Biochemist: The target is the cobalamin biosynthesis protein CbiG from Betaproteobacteria.

Target sequence: MAGGQGVVLGIGCDRNTPYATLAQAIDEALARLRASWGDVRAVASIDLKADEVAMQELQRQRGHIIHFYPAAWLAQVPVPNPSETVRKYTGTPSVSEAAALLVAGEVAQALTHAATDDAPAAAGVPQHRTPPGASVPVSPRSVSLPEPAPMSALLIEKHKLRGPDGRNATVSVARAGGMPQTLPETGHPA

Starting minibinder: NLEYYFKVMAKLGLSIEEIKEYLKRNRVFAYRIARLIRKEYGEDLSDEEVEEIFIEEVEKAKAAQ

Here is the predicted structure of the unmutated complex.
Amino acid sequence: MAGGQGVVLGIGCDRNTPYATLAQAIDEALARLRASWGDVRAVASIDLKADEVAMQELQRQRGHIIHFYPAAWLAQVPVPNPSETVRKYTGTPSVSEAAALLVAGEVAQALTHAATDDAPAAAGVPQHRTPPGASVPVSPRSVSLPEPAPMSALLIEKHKLRGPDGRNATVSVARAGGMPQTLPETGHPA
Amino acid sequence: NLEYYFKVMAKLGLSIEEIKEYLKRNRVFAYRIARLIRKEYGEDLSDEEVEEIFIEEVEKAKAAQ
């Protein structure tokens, strides 16, 4: 079960998709993993959807602030199911898969940062051997793109739900913690 | 970017203690907020100063609702 290690969500939706469609898509994806919202460490999507009512309502209903990425960042993330149709409308071949992998990478980075800084400030204790800023390599690739998790971190590549109005929500789920684990076989097509 | 996070956090209606717990539980958010706050308010800020600024700005955003 994914519950012990936590998960992250990458989400996408059509313009004006109702919250109910997005919420149901997420609930179905979590149920497939026997996970709950308590297992969700982060939620991410594409920045051009930041003003969607469904995205805003999800934040309010679940208390998870969604991390929005620019299309140019998402386009650089290797994903199992790239789509030229999605590229045409969004500028990236993937929204939900790429967002899940990017935010999974940020969870891993944040955990590493917390471990190196964890001990220090409250007690005046000498910092661990890894001083802030000096030991974290600044990648020449760009300070603006965090290192995404590998595709193998995806537990659900793409779960899509079409609502009664014909509008779609898409959810990808990735492992949140540590090193990738061997996934159980999934029978779900992209 | 940063204004988005202040406003969205304010809409959650959390107390100061709940905001601190949120930051502990949501490490991607906390890391991103720290980076954005240092970029805007000063690169030399300690983690404690970053947290204080975040809480102050969220409280201002609550009052503006």
């Amino acid at each position: 079960m994914a519950g012990g290690q936590g998960v992250v969500l990458g989400i996408g939706c059509d313009r004006n998709t109702p919250y109910a469609t997005l919420a149901q898509a997420i609930d179905e994806a979590l149920a497939r993993l026997r996970a709950s919202w308590g297992d969700v460490r982060a939620v991410a999507s594409i920045d051009l959807k930041a003003d969607e009512v469904a995205m805003q309502e999800l934040q309010r209903q679940r208390g998870h602030i969604i991390h929005f990425y620019p299309a140019a960042w998402l386009a650089q993330v290797p994903v199992p199911n790239p789509s030229e149709t999605v590229r045409k409308y969004t500028g990236t071949p993937s929204v939900s898969e790429a967002a899940a992998l990017l935010v999974a990478g940020e969870v891993a980075q944040a955990l590493t940062h917390a471990a190196t800084d964890d001990a220090p400030a409250a007690a005046g204790v000498p910092q661990h051997r890894t001083p802030p800023g000096a030991s974290v390599p600044v990648s020449p690739r760009s300070v603006s793109l965090p290192e995404p998790a590998p595709m193998s971190a995806l537990l659900i590549e793409k779960h899509k739900l079409r609502g009664p109005d014909g509008r779609n929500a898409t959810v990808s789920v990735a492992r949140a913690g540590g090193m990738p684990q061997t996934l159980p076989e999934t029978g779900h097509p992209a | 970017n940063l204004e988005y996070y202040f406003k969205v956090m304010a809409k959650l209606g959390l107390s100061i203690e709940e905001i601190k717990e949120y930051l502990k539980r949501n490490r991607v958010f906390a890391y991103r907020i720290a980076r954005l706050i240092r970029k805007e308010y000063g690169e030399d800020l300690s983690d404690e100063e970053v947290e204080e600024i975040f809480i102050e700005e969220v409280e201002k955003a609550k009052a503006a609702q």

All structures and binding outcomes here come from prediction, and none from measurement.

What does L12A do in the binder's first helix?

Structural biologist: It is predicted to weaken binding. L12 rests against the target's G63 and I65, and with alanine the binder cannot be placed reliably. A methyl group is probably too short to cover that nonpolar spot.

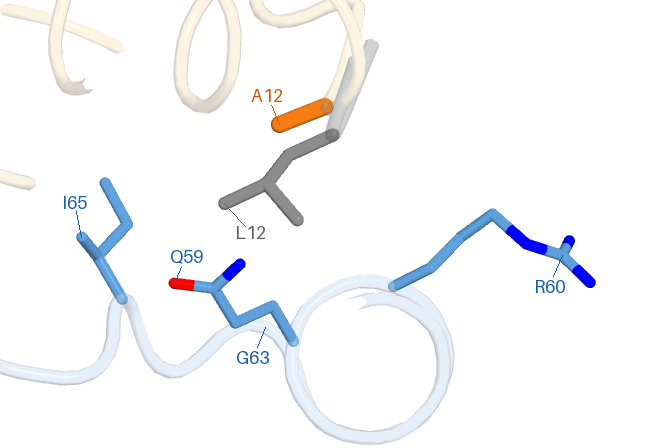
L12A beside target Q59, R60, G63 and I65, with the old side chain in gray, the new one in orange and target residues in blue. Only one of the repeated predictions is pictured each time, with dashes for its possible hydrogen bonds; the text counts only contacts that most of the models share.

Biochemist: What about F29P, in the third helix?

Structural biologist: That gives a poorer predicted binder than the start. The F29 ring lies against target I65 and H67, whereas the mutant has no dependable binding position. Proline removes the ring and also tends to disrupt helices, so either effect could be responsible.

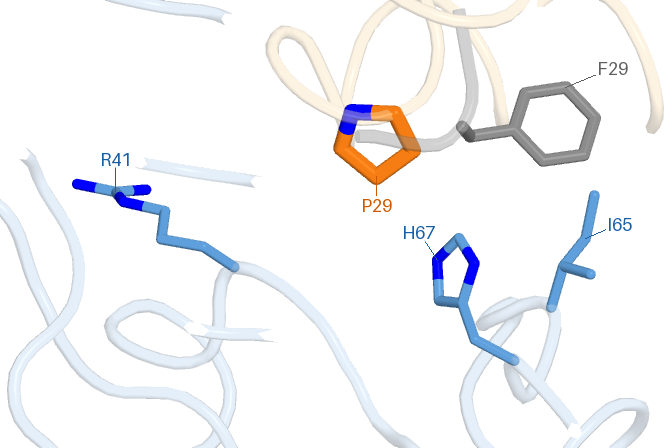
F29P with target R41, I65 and H67.

Biochemist: And F29N at the same position?

Structural biologist: It is also predicted to be harmful, and the complex is again uncertain. Asparagine keeps the backbone NH that proline lacks, so the common problem may be the loss of a large hydrophobic group beside target I65 and H67.

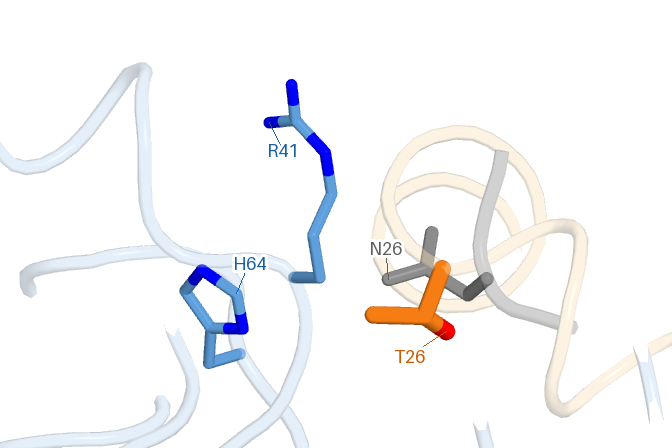
N26T with target R41 and H64.

Biochemist: How does the binder fare with M9W and N26T together, the step that comes between those two at position 29?

Structural biologist: The pair is inferior by the score. M9, in the first helix, contacts target I65, while N26, in a loop, only grazes target R41 and H64. The mutant's placement is unresolved. Tryptophan might crowd the contact, but neither mutation can be singled out.

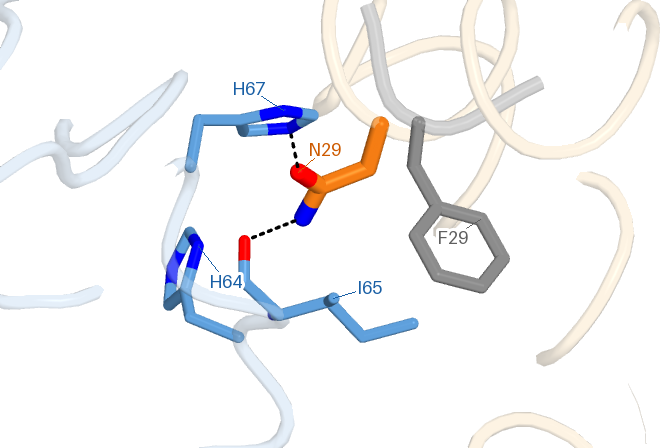
F29N with target H64, I65 and H67.

Biochemist: What happens with Y4W, in the first helix, plus F29D?

Structural biologist: They are predicted to weaken binding, so the start remains the baseline. Y4 hydrogen bonds to the target's Q59 and I66 backbone and leans on its I65 and F68. No trustworthy arrangement emerges for the mutant. Tryptophan lacks the hydroxyl, and aspartate puts a charge where F29 covers target I65; both are plausible costs.

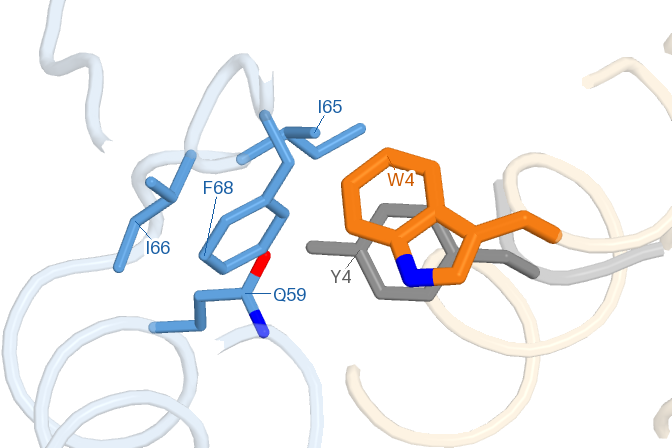
Y4W with target Q59, I65, I66 and F68.

Biochemist: And R27L with R32F, both in the third helix?

Structural biologist: This step is predicted to strengthen binding and becomes the baseline. Position 27 skims target A110 and A114 before and after. Position 32 trades a salt bridge with target E106 for ring contacts with target H67 and E106.

The binder also shifts. Its Y4 leaves target I65 and I66 to contact target A50 and hydrogen bond to that residue's backbone. Its Y5 switches a hydrogen bond from target H67 to the backbone of target F68. The new packing may outweigh the salt bridge, though the credit belongs to the pair.

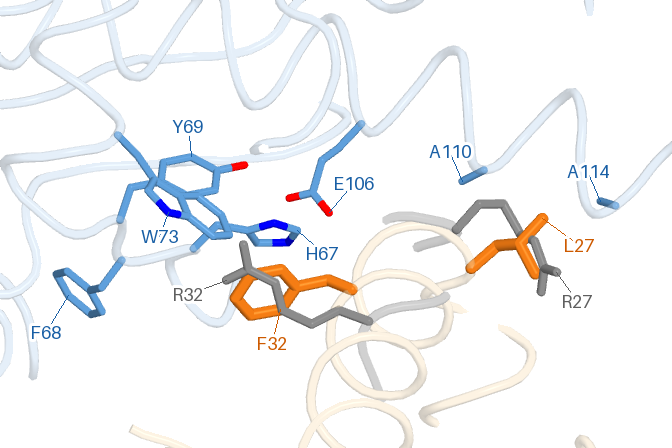
R27L and R32F with target residues including H67, E106, A110 and A114.

Biochemist: What does K39A do, farther along that helix?

Structural biologist: It makes a far better predicted binder and is carried forward. Lysine only brushes target P140 and V143, and alanine is just as loosely engaged with target S142 and V143. The gains appear elsewhere as the binder moves: its R35 gains a hydrogen bond to target S144, and its L36 meets target V143. A small side chain seemingly lets the helix settle against this target loop.

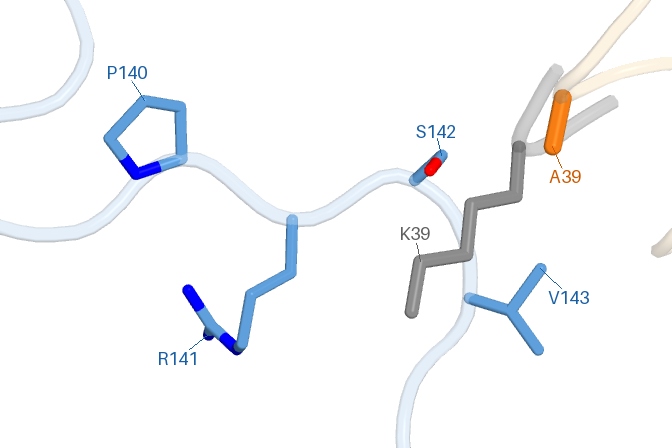
K39A with target P140, R141, S142 and V143.

Biochemist: Back in the first helix, how does Y5N compare?

Structural biologist: It is far inferior by the score. Asparagine keeps the hydrogen bond to the backbone of target F68 but loses tyrosine's contact with target I65. The binder repositions, and despite some new contacts, its Y4 loses its hold on target A50, Q59 and F68. The hydrogen bond at position 5 appears insufficient without the ring.

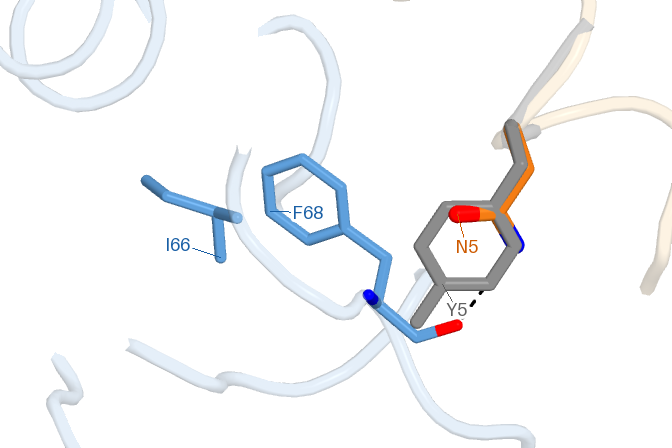
Y5N with target I66 and F68, the old binder overlaid on the new pose.

Biochemist: What about Y4F combined with L36F?

Structural biologist: Together they are predicted to weaken binding greatly. F4 still touches target F68, but loses the hydrogen bonds to target Q59 and the A50 backbone. F36 meets target V143 as leucine does. The binder shifts, and its V8 parts from target Q59. The missing hydroxyl is a reasonable suspect, although extra bulk at position 36 could contribute.

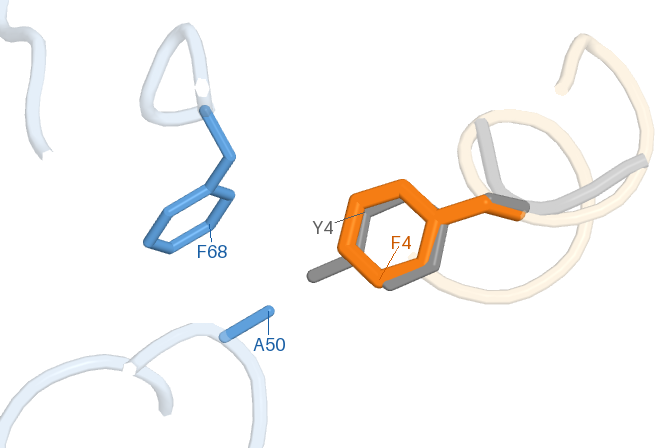
Y4F with target A50 and F68, the old binder overlaid on the new pose.

Biochemist: And Y4W paired with F32Q?

Structural biologist: That is a much poorer predicted binder. In the baseline, Y4 engages target A50, Q59 and F68, and F32 lies against target H67 and E106. The mutant has no credible docked position. Enlarging one ring and replacing the other with a polar group may disturb both patches, but their effects cannot be separated.

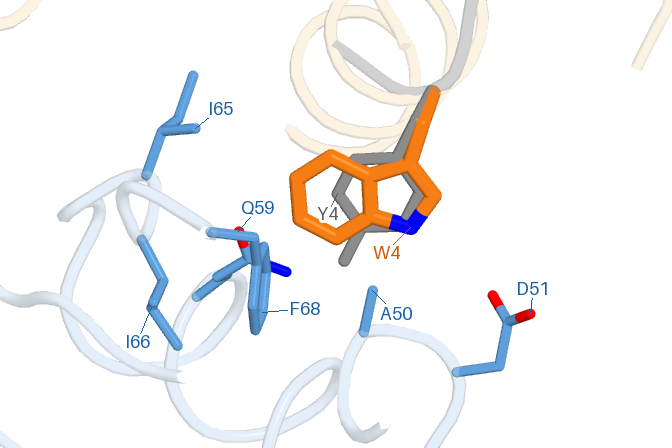
Y4W overlaid on the earlier design's pose, with target residues including A50, Q59 and F68.

Biochemist: How does A39V fare?

Structural biologist: It is predicted to be very harmful, so alanine stays. Alanine's light contact with target S142 and V143 gives way to a glancing one with target S144. As the binder moves, its R35 loses hydrogen bonds to the side chain and backbone of target S144, and its V8 loses target Q59. Since lysine also trails alanine, this position probably needs to be small.

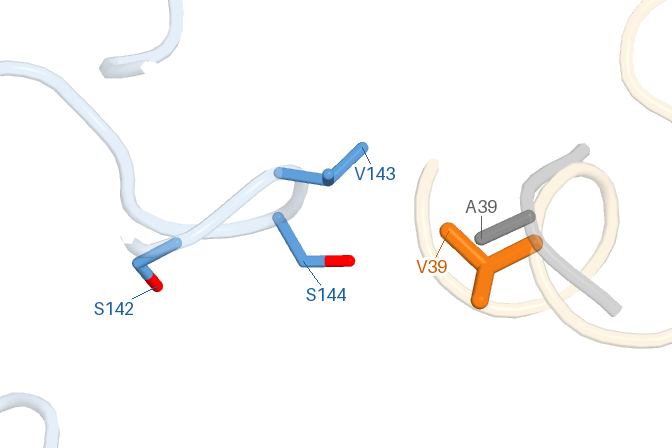
A39V with target S142, V143 and S144.

Biochemist: What does N26H do in the binder's loop?

Structural biologist: It is predicted to be helpful and joins the baseline. Asparagine sits at the fringe of target H64, and histidine lightly reaches target G63 as well. Elsewhere, binder Y31 gains a hydrogen bond to target Q109. The effect may be indirect, since the faint local contacts explain little.

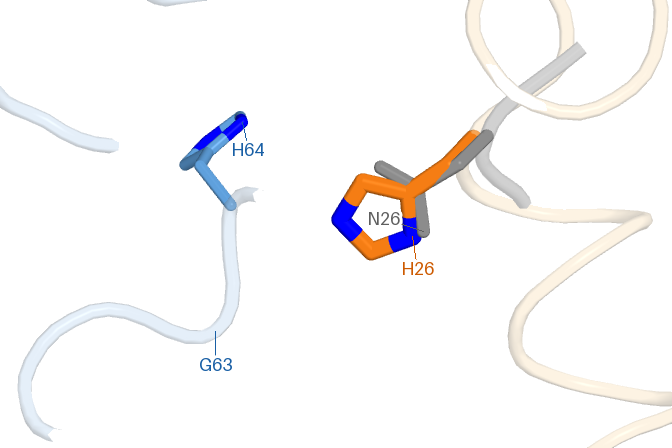
N26H with target G63 and H64.

Biochemist: And F32I?

Structural biologist: The result is a poorer predicted binder. Isoleucine still contacts target H67 and E106, but the binder shifts. Its Y4 returns from target A50 to I65 and I66, and its Y5 hydrogen bond returns from target F68 to H67. This resembles the starting arrangement, suggesting that the ring at position 32 helps determine how the first helix sits.

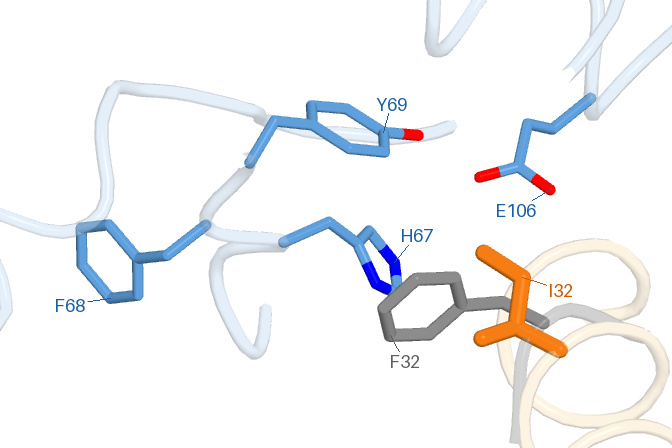
F32I with target H67, F68, Y69 and E106.

Biochemist: How does L12I compare with the baseline?

Structural biologist: It is inferior by the score. Both isomers contact target I65. Binder Y5 gains a hydrogen bond to the backbone of target I66, while binder Y31 loses its bond to target Q109. Taken with L12A, this hints that leucine's reach and shape both matter, though the local contacts show no clear cause.

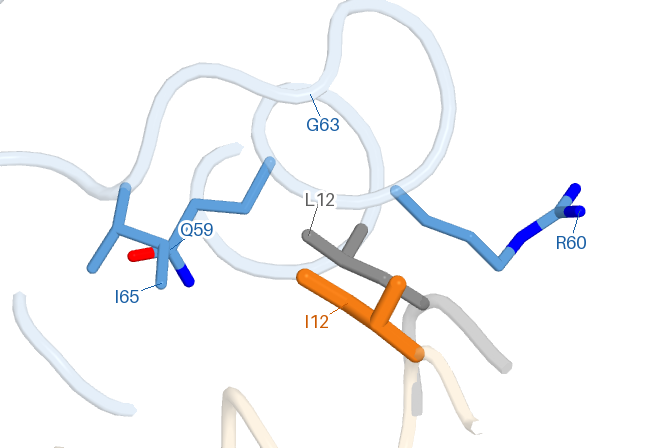
L12I with target Q59, R60, G63 and I65.

Biochemist: What happens with F32L and R35E?

Structural biologist: They are predicted to weaken binding sharply. In the baseline, F32 contacts target H67 and E106, while R35 forms a salt bridge with that same E106 and hydrogen bonds to target S144. Where the mutant would sit is unclear. Glutamate could repel target E106, but the ring at position 32 disappears in the same step.

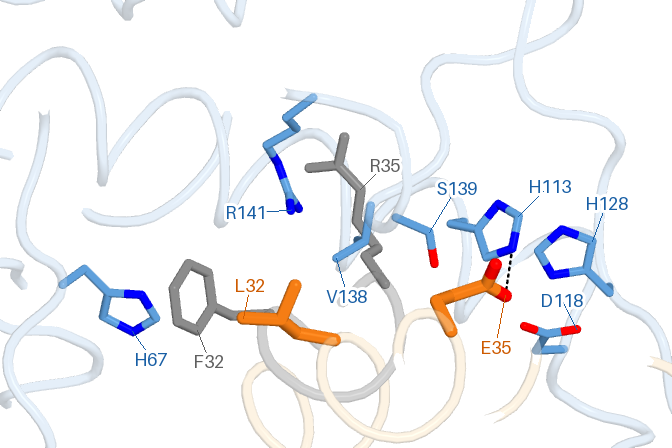
F32L and R35E with target residues including H67, H113, D118 and R141.

Biochemist: And Y5L?

Structural biologist: It is predicted to be strongly harmful. Tyrosine nestles against target I65 and F68 and hydrogen bonds to the latter's backbone. Leucine makes only marginal contact with target I65 and I66, and binder V8 loses target Q59. With asparagine also doing poorly, the position seems to want a ring and a polar group together.

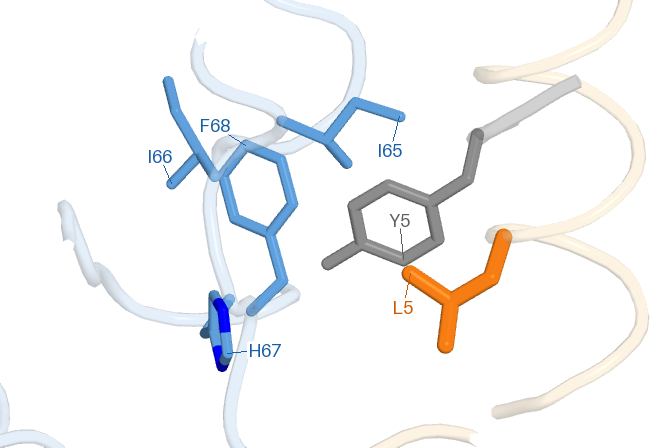
Y5L with target I65, I66, H67 and F68.

Biochemist: Which design ranks highest overall?

Structural biologist: The one carrying N26H, R27L, R32F and K39A. It is a far better predicted binder than the start, and its interface is modelled with confidence.

Final sequence: NLEYYFKVMAKLGLSIEEIKEYLKRHLVFAYFIARLIRAEYGEDLSDEEVEEIFIEEVEKAKAAQ

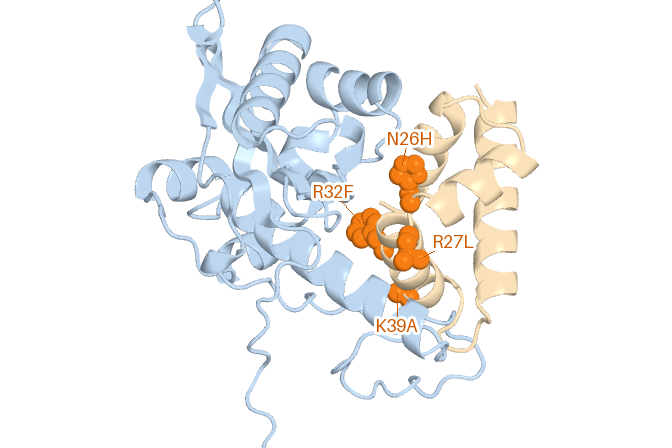
The whole final complex, with the target in pale blue, the binder in pale orange and side chains that differ from the start as orange spheres.

Biochemist: So what does this target want from a binder?

Structural biologist: The predictions favor hydrophobic cover around target I65, supplied by binder Y5, V8, M9, L12, Y22 and F29. Among the residues compared, leucine is preferred at 12 and phenylalanine at 29. Binder Y4 and Y5 combine ring contacts with hydrogen bonds around target A50, Q59 and F68, though the evidence for Y4 comes only from paired mutations.

On the binder's third helix, the predictions favor phenylalanine at 32 against target H67 and E106, and alanine at 39 beside the target loop around V143. That arrangement has binder R35 linking target E106 and S144, with binder V28, Y31 and L36 extending the contact. Histidine is favored over asparagine at binder position 26, on the rim.

They argue against bulk at 39, removing the rings at 5, 29 or 32, and shortening or reshaping L12. Less certainly, they also argue against replacing Y4 or reversing the charge at 35.